The starting design was a 66-residue minibinder of three helices, set against a bacterial putative antibiotic biosynthesis monooxygenase. Its first helix ran alongside a helical stretch of the target and reached in to the strands, while the other two met the surface on either side.

Target sequence: MIAVLFEVNVKPAGQARYLALAAGLAPLLNKAPGFIAIERFQSLAHPGKILSLSWWEDEQAVQAWHQHPAHRAAQQEGRDSLFEHYRIVLANITREYSVPGGGK

Starting binder: SQEEADNAAFGAALFAFLMLNGGPSPELVRKIRKVIEREARSPKEKRNFYRILAEMKEFFNRKAAQ

Predicted structure:
Amino acid sequence: MIAVLFEVNVKPAGQARYLALAAGLAPLLNKAPGFIAIERFQSLAHPGKILSLSWWEDEQAVQAWHQHPAHRAAQQEGRDSLFEHYRIVLANITREYSVPGGGK
Amino acid sequence: SQEEADNAAFGAALFAFLMLNGGPSPELVRKIRKVIEREARSPKEKRNFYRILAEMKEFFNRKAAQ
Repeated sequence: MIAVLFEVNVKPAGQARYLALAAGLAPLLNKAPGFIAIERFQSLAHPGKILSLSWWEDEQAVQAWHQHPAHRAAQQEGRDSLFEHYRIVLANITREYSVPGGGK
Repeated sequence: SQEEADNAAFGAALFAFLMLNGGPSPELVRKIRKVIEREARSPKEKRNFYRILAEMKEFFNRKAAQ
């Protein structure tokens, strides 16, 4: 299981709009092979920073874009207009604990 | 301006989404256009969002050709 952490900075004036538009796009992920879930979080320490946490069955489920030449070029060249303050992290899950409970 | 902030918000959301989905395939673009039609709040905002989508497609396609 792979966790993808996508950090982006959004001006405070645009945060509500960003969350609404991201929610409008999210149903398209439900049909992506190997997609499990996504949730977004706002940073307490850095206003305007939003973390998107998504869960995927395996690295192959997310590798299509990782291997895409445009993604590699974007990381190397650094787009300054809309994407200057973003970061994506792919993490393998070595251990997972949860508190059992809640409703079925 | 609020307009600039909203346009930037769409660009950020679209970029993050395309990064997770392997770029803008023709089928995905059609679905994104439906989202623009539903979510844009004015004819001007719709035109801006379509322009941003077109710029994003061009960016991804140019890099893919390199």

On helix 1, binder F15 lay against an aromatic cluster, and F17 and L20 against a leucine-rich patch. Helix 2 covered the target from L21 to L28, and helix 3 made salt bridges to target R17 and E77. All structures and binding outcomes here were computational predictions, and none was measured. Each mutant was made from the best design so far, the baseline, and compared with it.

Q66E put a negative charge on the binder's C-terminal residue, where the glutamine had only grazed target E77. The mutant ranked about level with the start and was not kept. The glutamate found no lasting partner, which suggested that this end of the chain contributed little to the interface.

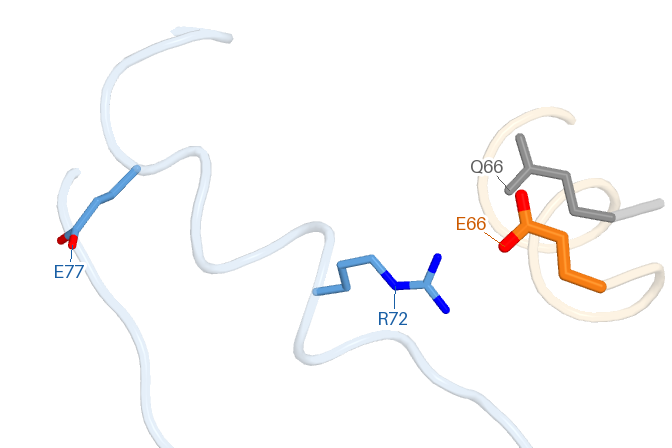
Binder substitution Q66E near target R72 and E77, with the old side chain in gray, the new one in orange and target residues in blue. Each close-up shows one of several predicted models, with close polar atoms joined by dashes; a bond that most other predictions lack is treated as absent in the text.

A5Y enlarged an alanine near the beginning of helix 1 that rested on target A13. The ranking hardly moved, so the alanine stayed. The tyrosine kept that contact and also reached target K11. There was evidently room for a ring, but covering more of this edge seemed to add little.

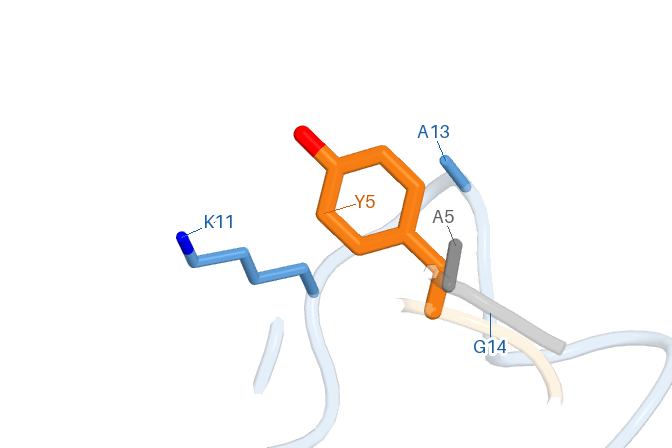
Binder A5Y with target K11, A13 and G14.

F15I replaced the helix 1 phenylalanine that sat against target F6, F83 and Y86. This mutant ranked worse, and it could not be placed on the target with confidence. Isoleucine is shorter and branches close to the backbone, so it probably could not fill the aromatic cluster as a flat ring did, despite being hydrophobic.

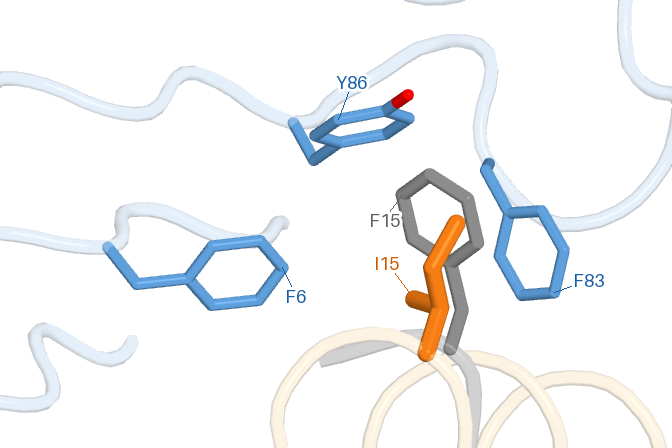
Binder F15I among target F6, F83 and Y86.

F17L changed another helix 1 phenylalanine, this one lying on target L25, L28 and L29. It ranked about the same as the baseline and was set aside. The leucine touched the same target leucines, although binder M19 lost its contact with target W65. This aliphatic patch apparently had no particular need for an aromatic partner.

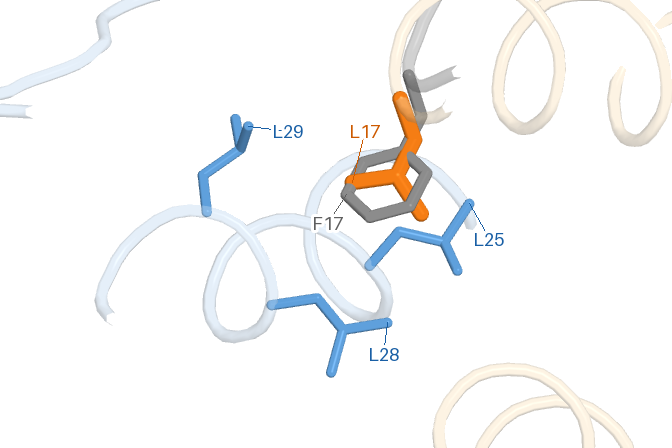
Binder F17L with target L25, L28 and L29.

A40L added bulk to the loop between binder helices 2 and 3, where the alanine just brushed target R17. It ranked far worse, with no reliable pose. So slight a contact did not explain so large a loss, though a leucine may have crowded the arginine or distorted the turn between the helices.

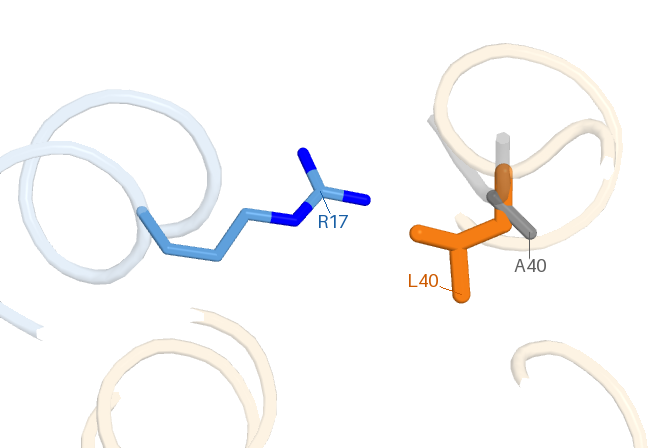
Binder A40L, overlaid on the baseline pose, beside target R17.

E45V removed the helix 3 glutamate that formed a salt bridge with target R17. The result ranked far worse than the baseline, and its position on the target was uncertain. Valine offered the arginine neither charge nor hydrogen bonds. Binder R41 also lay close to that arginine, so the glutamate may have been needed to offset two neighbouring positive charges.

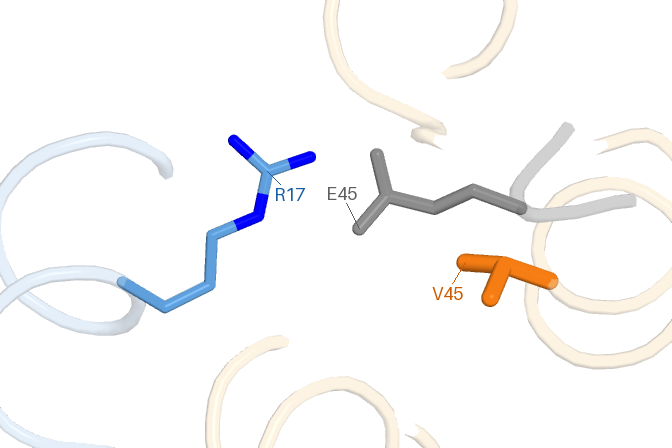
Binder E45V and target R17.

K31V altered a helix 2 lysine that leaned on target L28 and came close to the target's own K31. Although it removed a pairing of like charges, the mutant ranked worse and gave no dependable complex. The lysine's long aliphatic stem may have covered the leucine in a way that valine could not, and valine is also less comfortable in a helix.

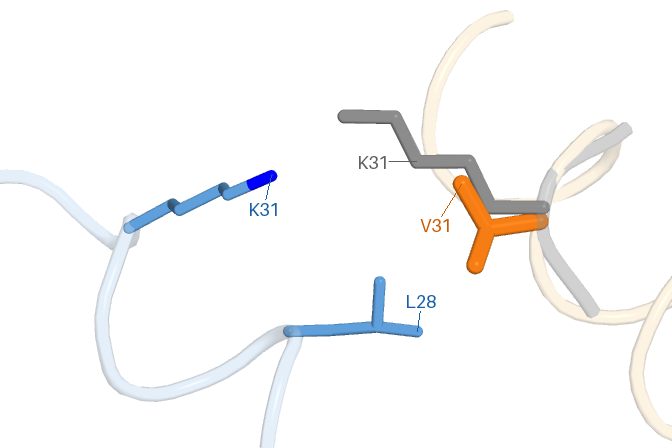
Binder K31V with L28 and K31 of the target.

L14Y introduced a tyrosine on helix 1, where the leucine made only glancing contact with target L25. This one ranked far worse, and no convincing pose emerged. The original contact offered little explanation. Perhaps the leucine mainly supported the binder's own fold, in a space that could not take a larger ring with a polar tip.

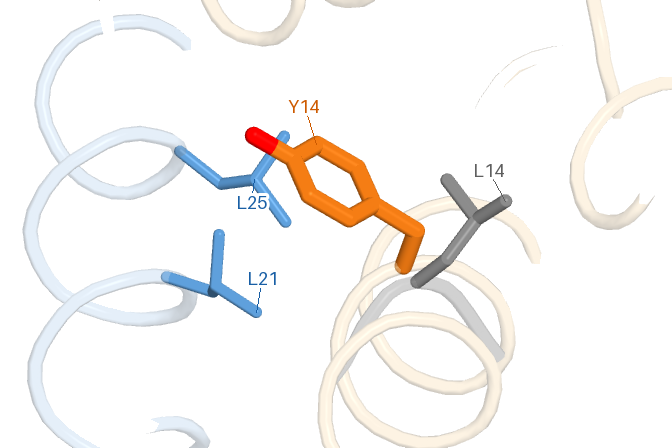
Binder L14Y, overlaid on the baseline pose, with target L21 and L25.

M56L shortened a helix 3 methionine that touched target F83. The ranking was essentially unchanged, and the starting design remained the baseline. The leucine made no consistent contact with the target, so the methionine's reach to that ring appeared dispensable.

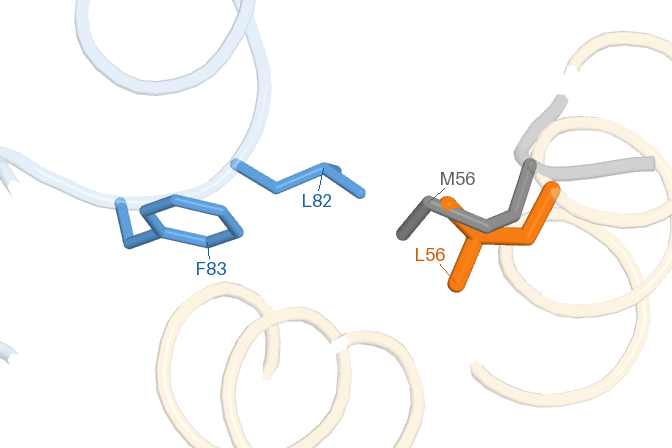
Binder M56L near target L82 and F83.

A16E placed a charged side chain among the hydrophobic residues of helix 1, where the alanine had rested on target F6. The mutant ranked better and became the baseline. The glutamate still lay against F6, but it also formed hydrogen bonds with target Y18 and S52 and a salt bridge with target R40. Taking a carboxylate out of water is usually costly, and the likely compensation here was a set of polar partners that alanine could not satisfy. Elsewhere, binder F59 picked up target L82, and the K31 side chains of the two proteins were no longer close.

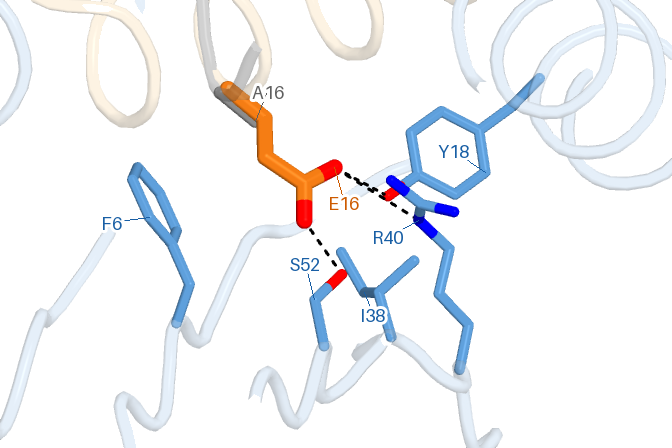
Binder A16E with target F6, Y18, I38, R40 and S52.

With E16 in place, A9T changed the helix 1 alanine tucked against target G14, R17 and Y18. It ranked far worse than the new baseline and could not be confidently positioned. An alanine facing a glycine lets two helices approach very closely, and even threonine's modest branch was probably too much for the gap.

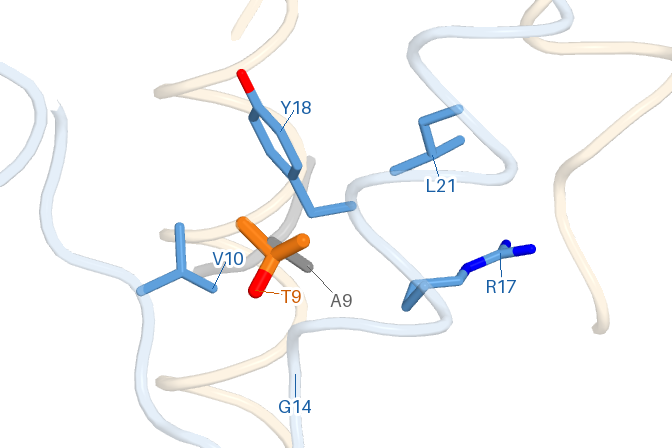
Binder A9T with target V10, G14, R17, Y18 and L21.

G22S added a side chain in the loop after helix 1, where the glycine made a backbone hydrogen bond to target H68. The mutant ranked neither better nor worse and was not carried forward. The serine lay against target W65 in place of that bond, and binder F59 lost target L82. These small gains and losses may have cancelled.

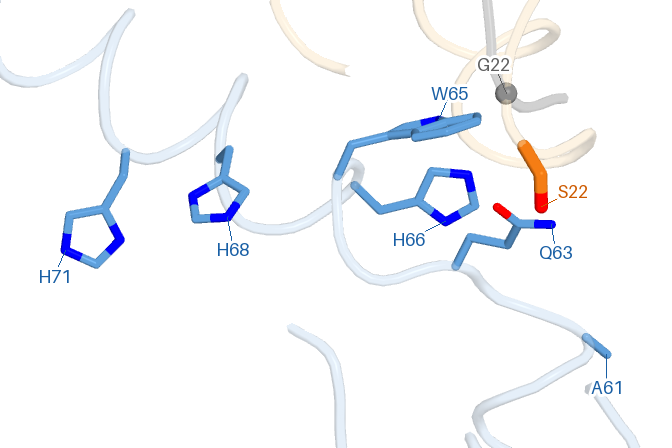
Binder G22S with nearby target residues, including W65, H68 and H71.

K63L replaced a helix 3 lysine that lay along target A73 and E77 and formed a salt bridge with the latter. It ranked on a par with the baseline, which kept its lysine. The leucine gave up the charge pair and settled against target A73 and A74. Either the bridge was worth little, as is common near solvent, or the nonpolar contact made up for it.

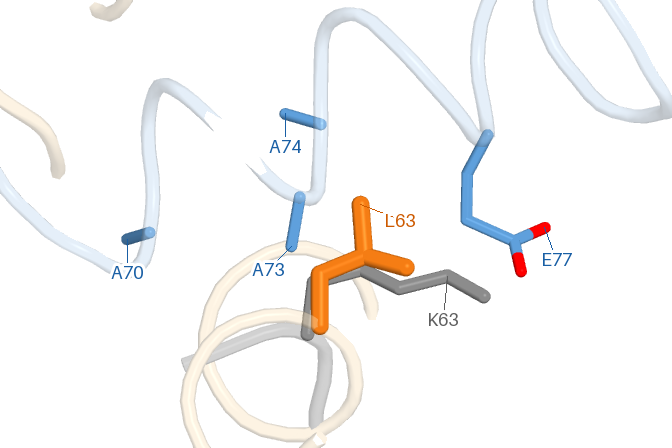
Binder K63L with target A70, A73, A74 and E77.

F17L was then made in the E16 background, where the binder's phenylalanine still covered target L25, L28 and L29. Once more the ranking stayed about the same, and F17 was retained. The leucine preserved those contacts, while binder F59 slipped away from target L82. Agreement across two backgrounds strengthened the inference that either hydrophobic side chain suited this patch.

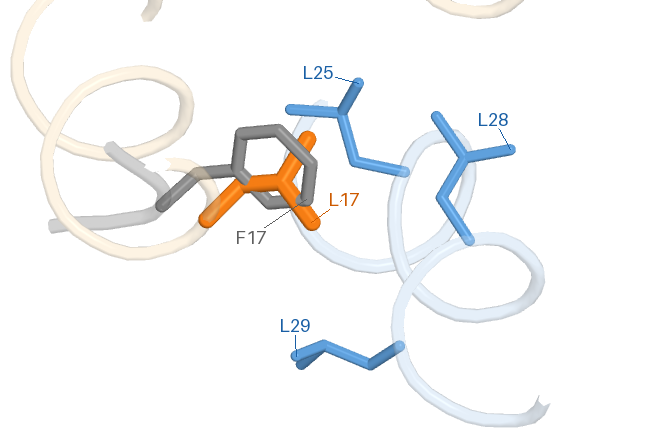
Binder F17L alongside target L25, L28 and L29.

A9F put an aromatic ring on helix 1 in place of the methyl group that met target G14, R17 and Y18. The mutant ranked far worse, leaving no trustworthy pose to inspect. A phenylalanine could in principle pair with the target's tyrosine, but, as with threonine, lack of room was the likelier influence.

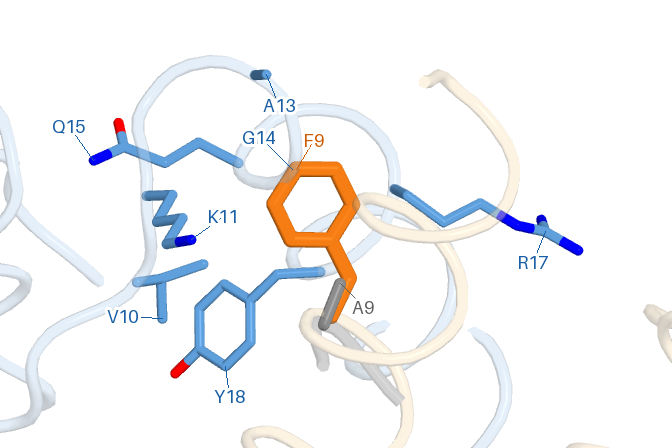
Binder A9F, overlaid on the baseline pose, with target residues including G14, R17 and Y18.

I32T made a helix 2 residue smaller and more polar, at a site where isoleucine lightly touched target L25 and L28. It ranked worse. The threonine kept only a faint contact with L25, while binder L20 gained target V4 and binder F59 lost target L82. The isoleucine may have helped seal the edge of the leucine patch or brace the binder's helices, and a hydroxyl would suit neither role.

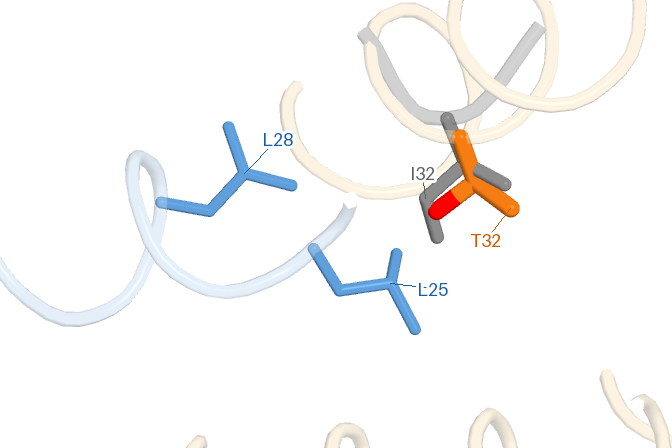
Binder I32T near target L25 and L28.

A9L exchanged the binder alanine facing target G14, R17 and Y18 for a leucine. This too ranked far worse, without a well-defined placement. Leucine is nonpolar and favors helices, so threonine's polarity and weak helix preference could not be the common cause. Threonine, phenylalanine and leucine are all larger than alanine, which pointed to size.

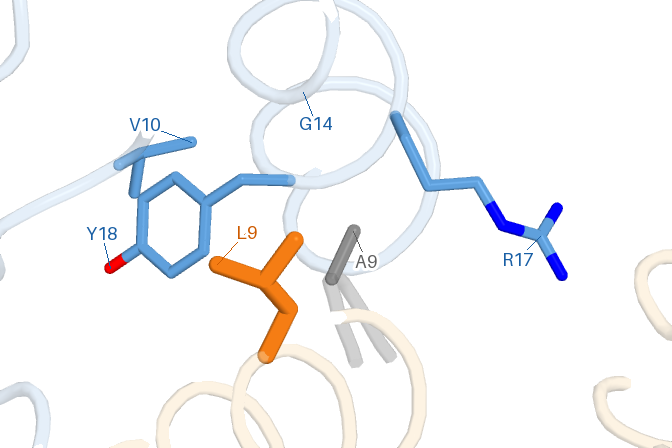
Binder A9L with target V10, G14, R17 and Y18.

N21M replaced the asparagine at the end of helix 1, which only skimmed target L28, L29, A32 and W65. The mutant ranked better and was kept as the baseline. The methionine settled onto target L29 and A32, while binder K63 gained target A70 and binder A13 lost target A22. A flexible nonpolar chain probably suited this greasy surface better than an amide, extending the patch already covered by binder F17 and L20.

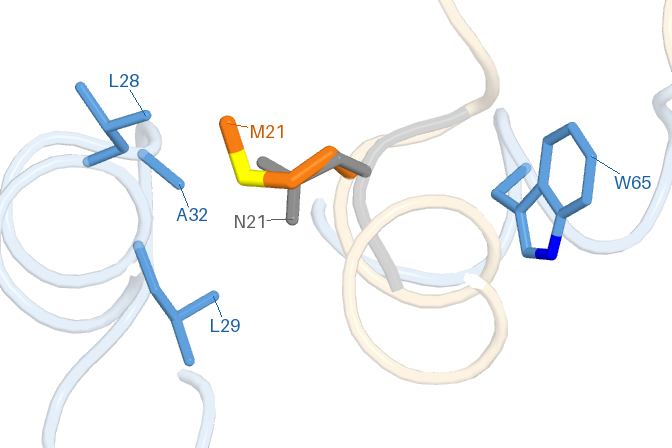
Binder N21M with target L28, L29, A32 and W65.

The best design overall was A16E/N21M, which ranked far better than the start and had a confidently predicted interface. Each substitution had improved the ranking in its own step, although N21M was assessed only with E16 present.

Final binder: SQEEADNAAFGAALFEFLMLMGGPSPELVRKIRKVIEREARSPKEKRNFYRILAEMKEFFNRKAAQ

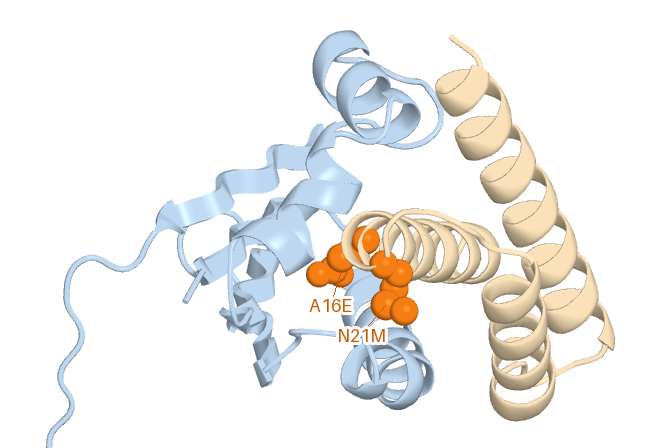
The whole final complex, with the target in pale blue, the binder in pale orange and the side chains changed by A16E/N21M as orange spheres.

For this target, the predictions favored an interface carried mainly by binder helix 1, with each side chain matched to its surroundings. Position 9 called for something as small as alanine against target G14, R17 and Y18, and position 15 for an aromatic ring against target F6, F83 and Y86. A glutamate at 16 suited the polar site formed by target Y18, R40 and S52. Hydrophobic residues at 17, 20 and 21 covered the surface around target L29, with phenylalanine or leucine serving at 17 and methionine preferred to asparagine at 21. Beyond that helix, the clearest preference was for binder E45 opposite target R17, whereas binder positions 5, 22, 56, 63 and 66 tolerated the one substitution tried at each.

The changes to avoid in the binder, by the same predictions, were added bulk at 9, 14 or 40 and loss of the acid at 45, followed by the shorter, branched replacements tried at 15, 31 and 32. Binder L14, I32 and A40 hardly met the target yet were sensitive to substitution, so a light contact was no assurance that a position was free to change.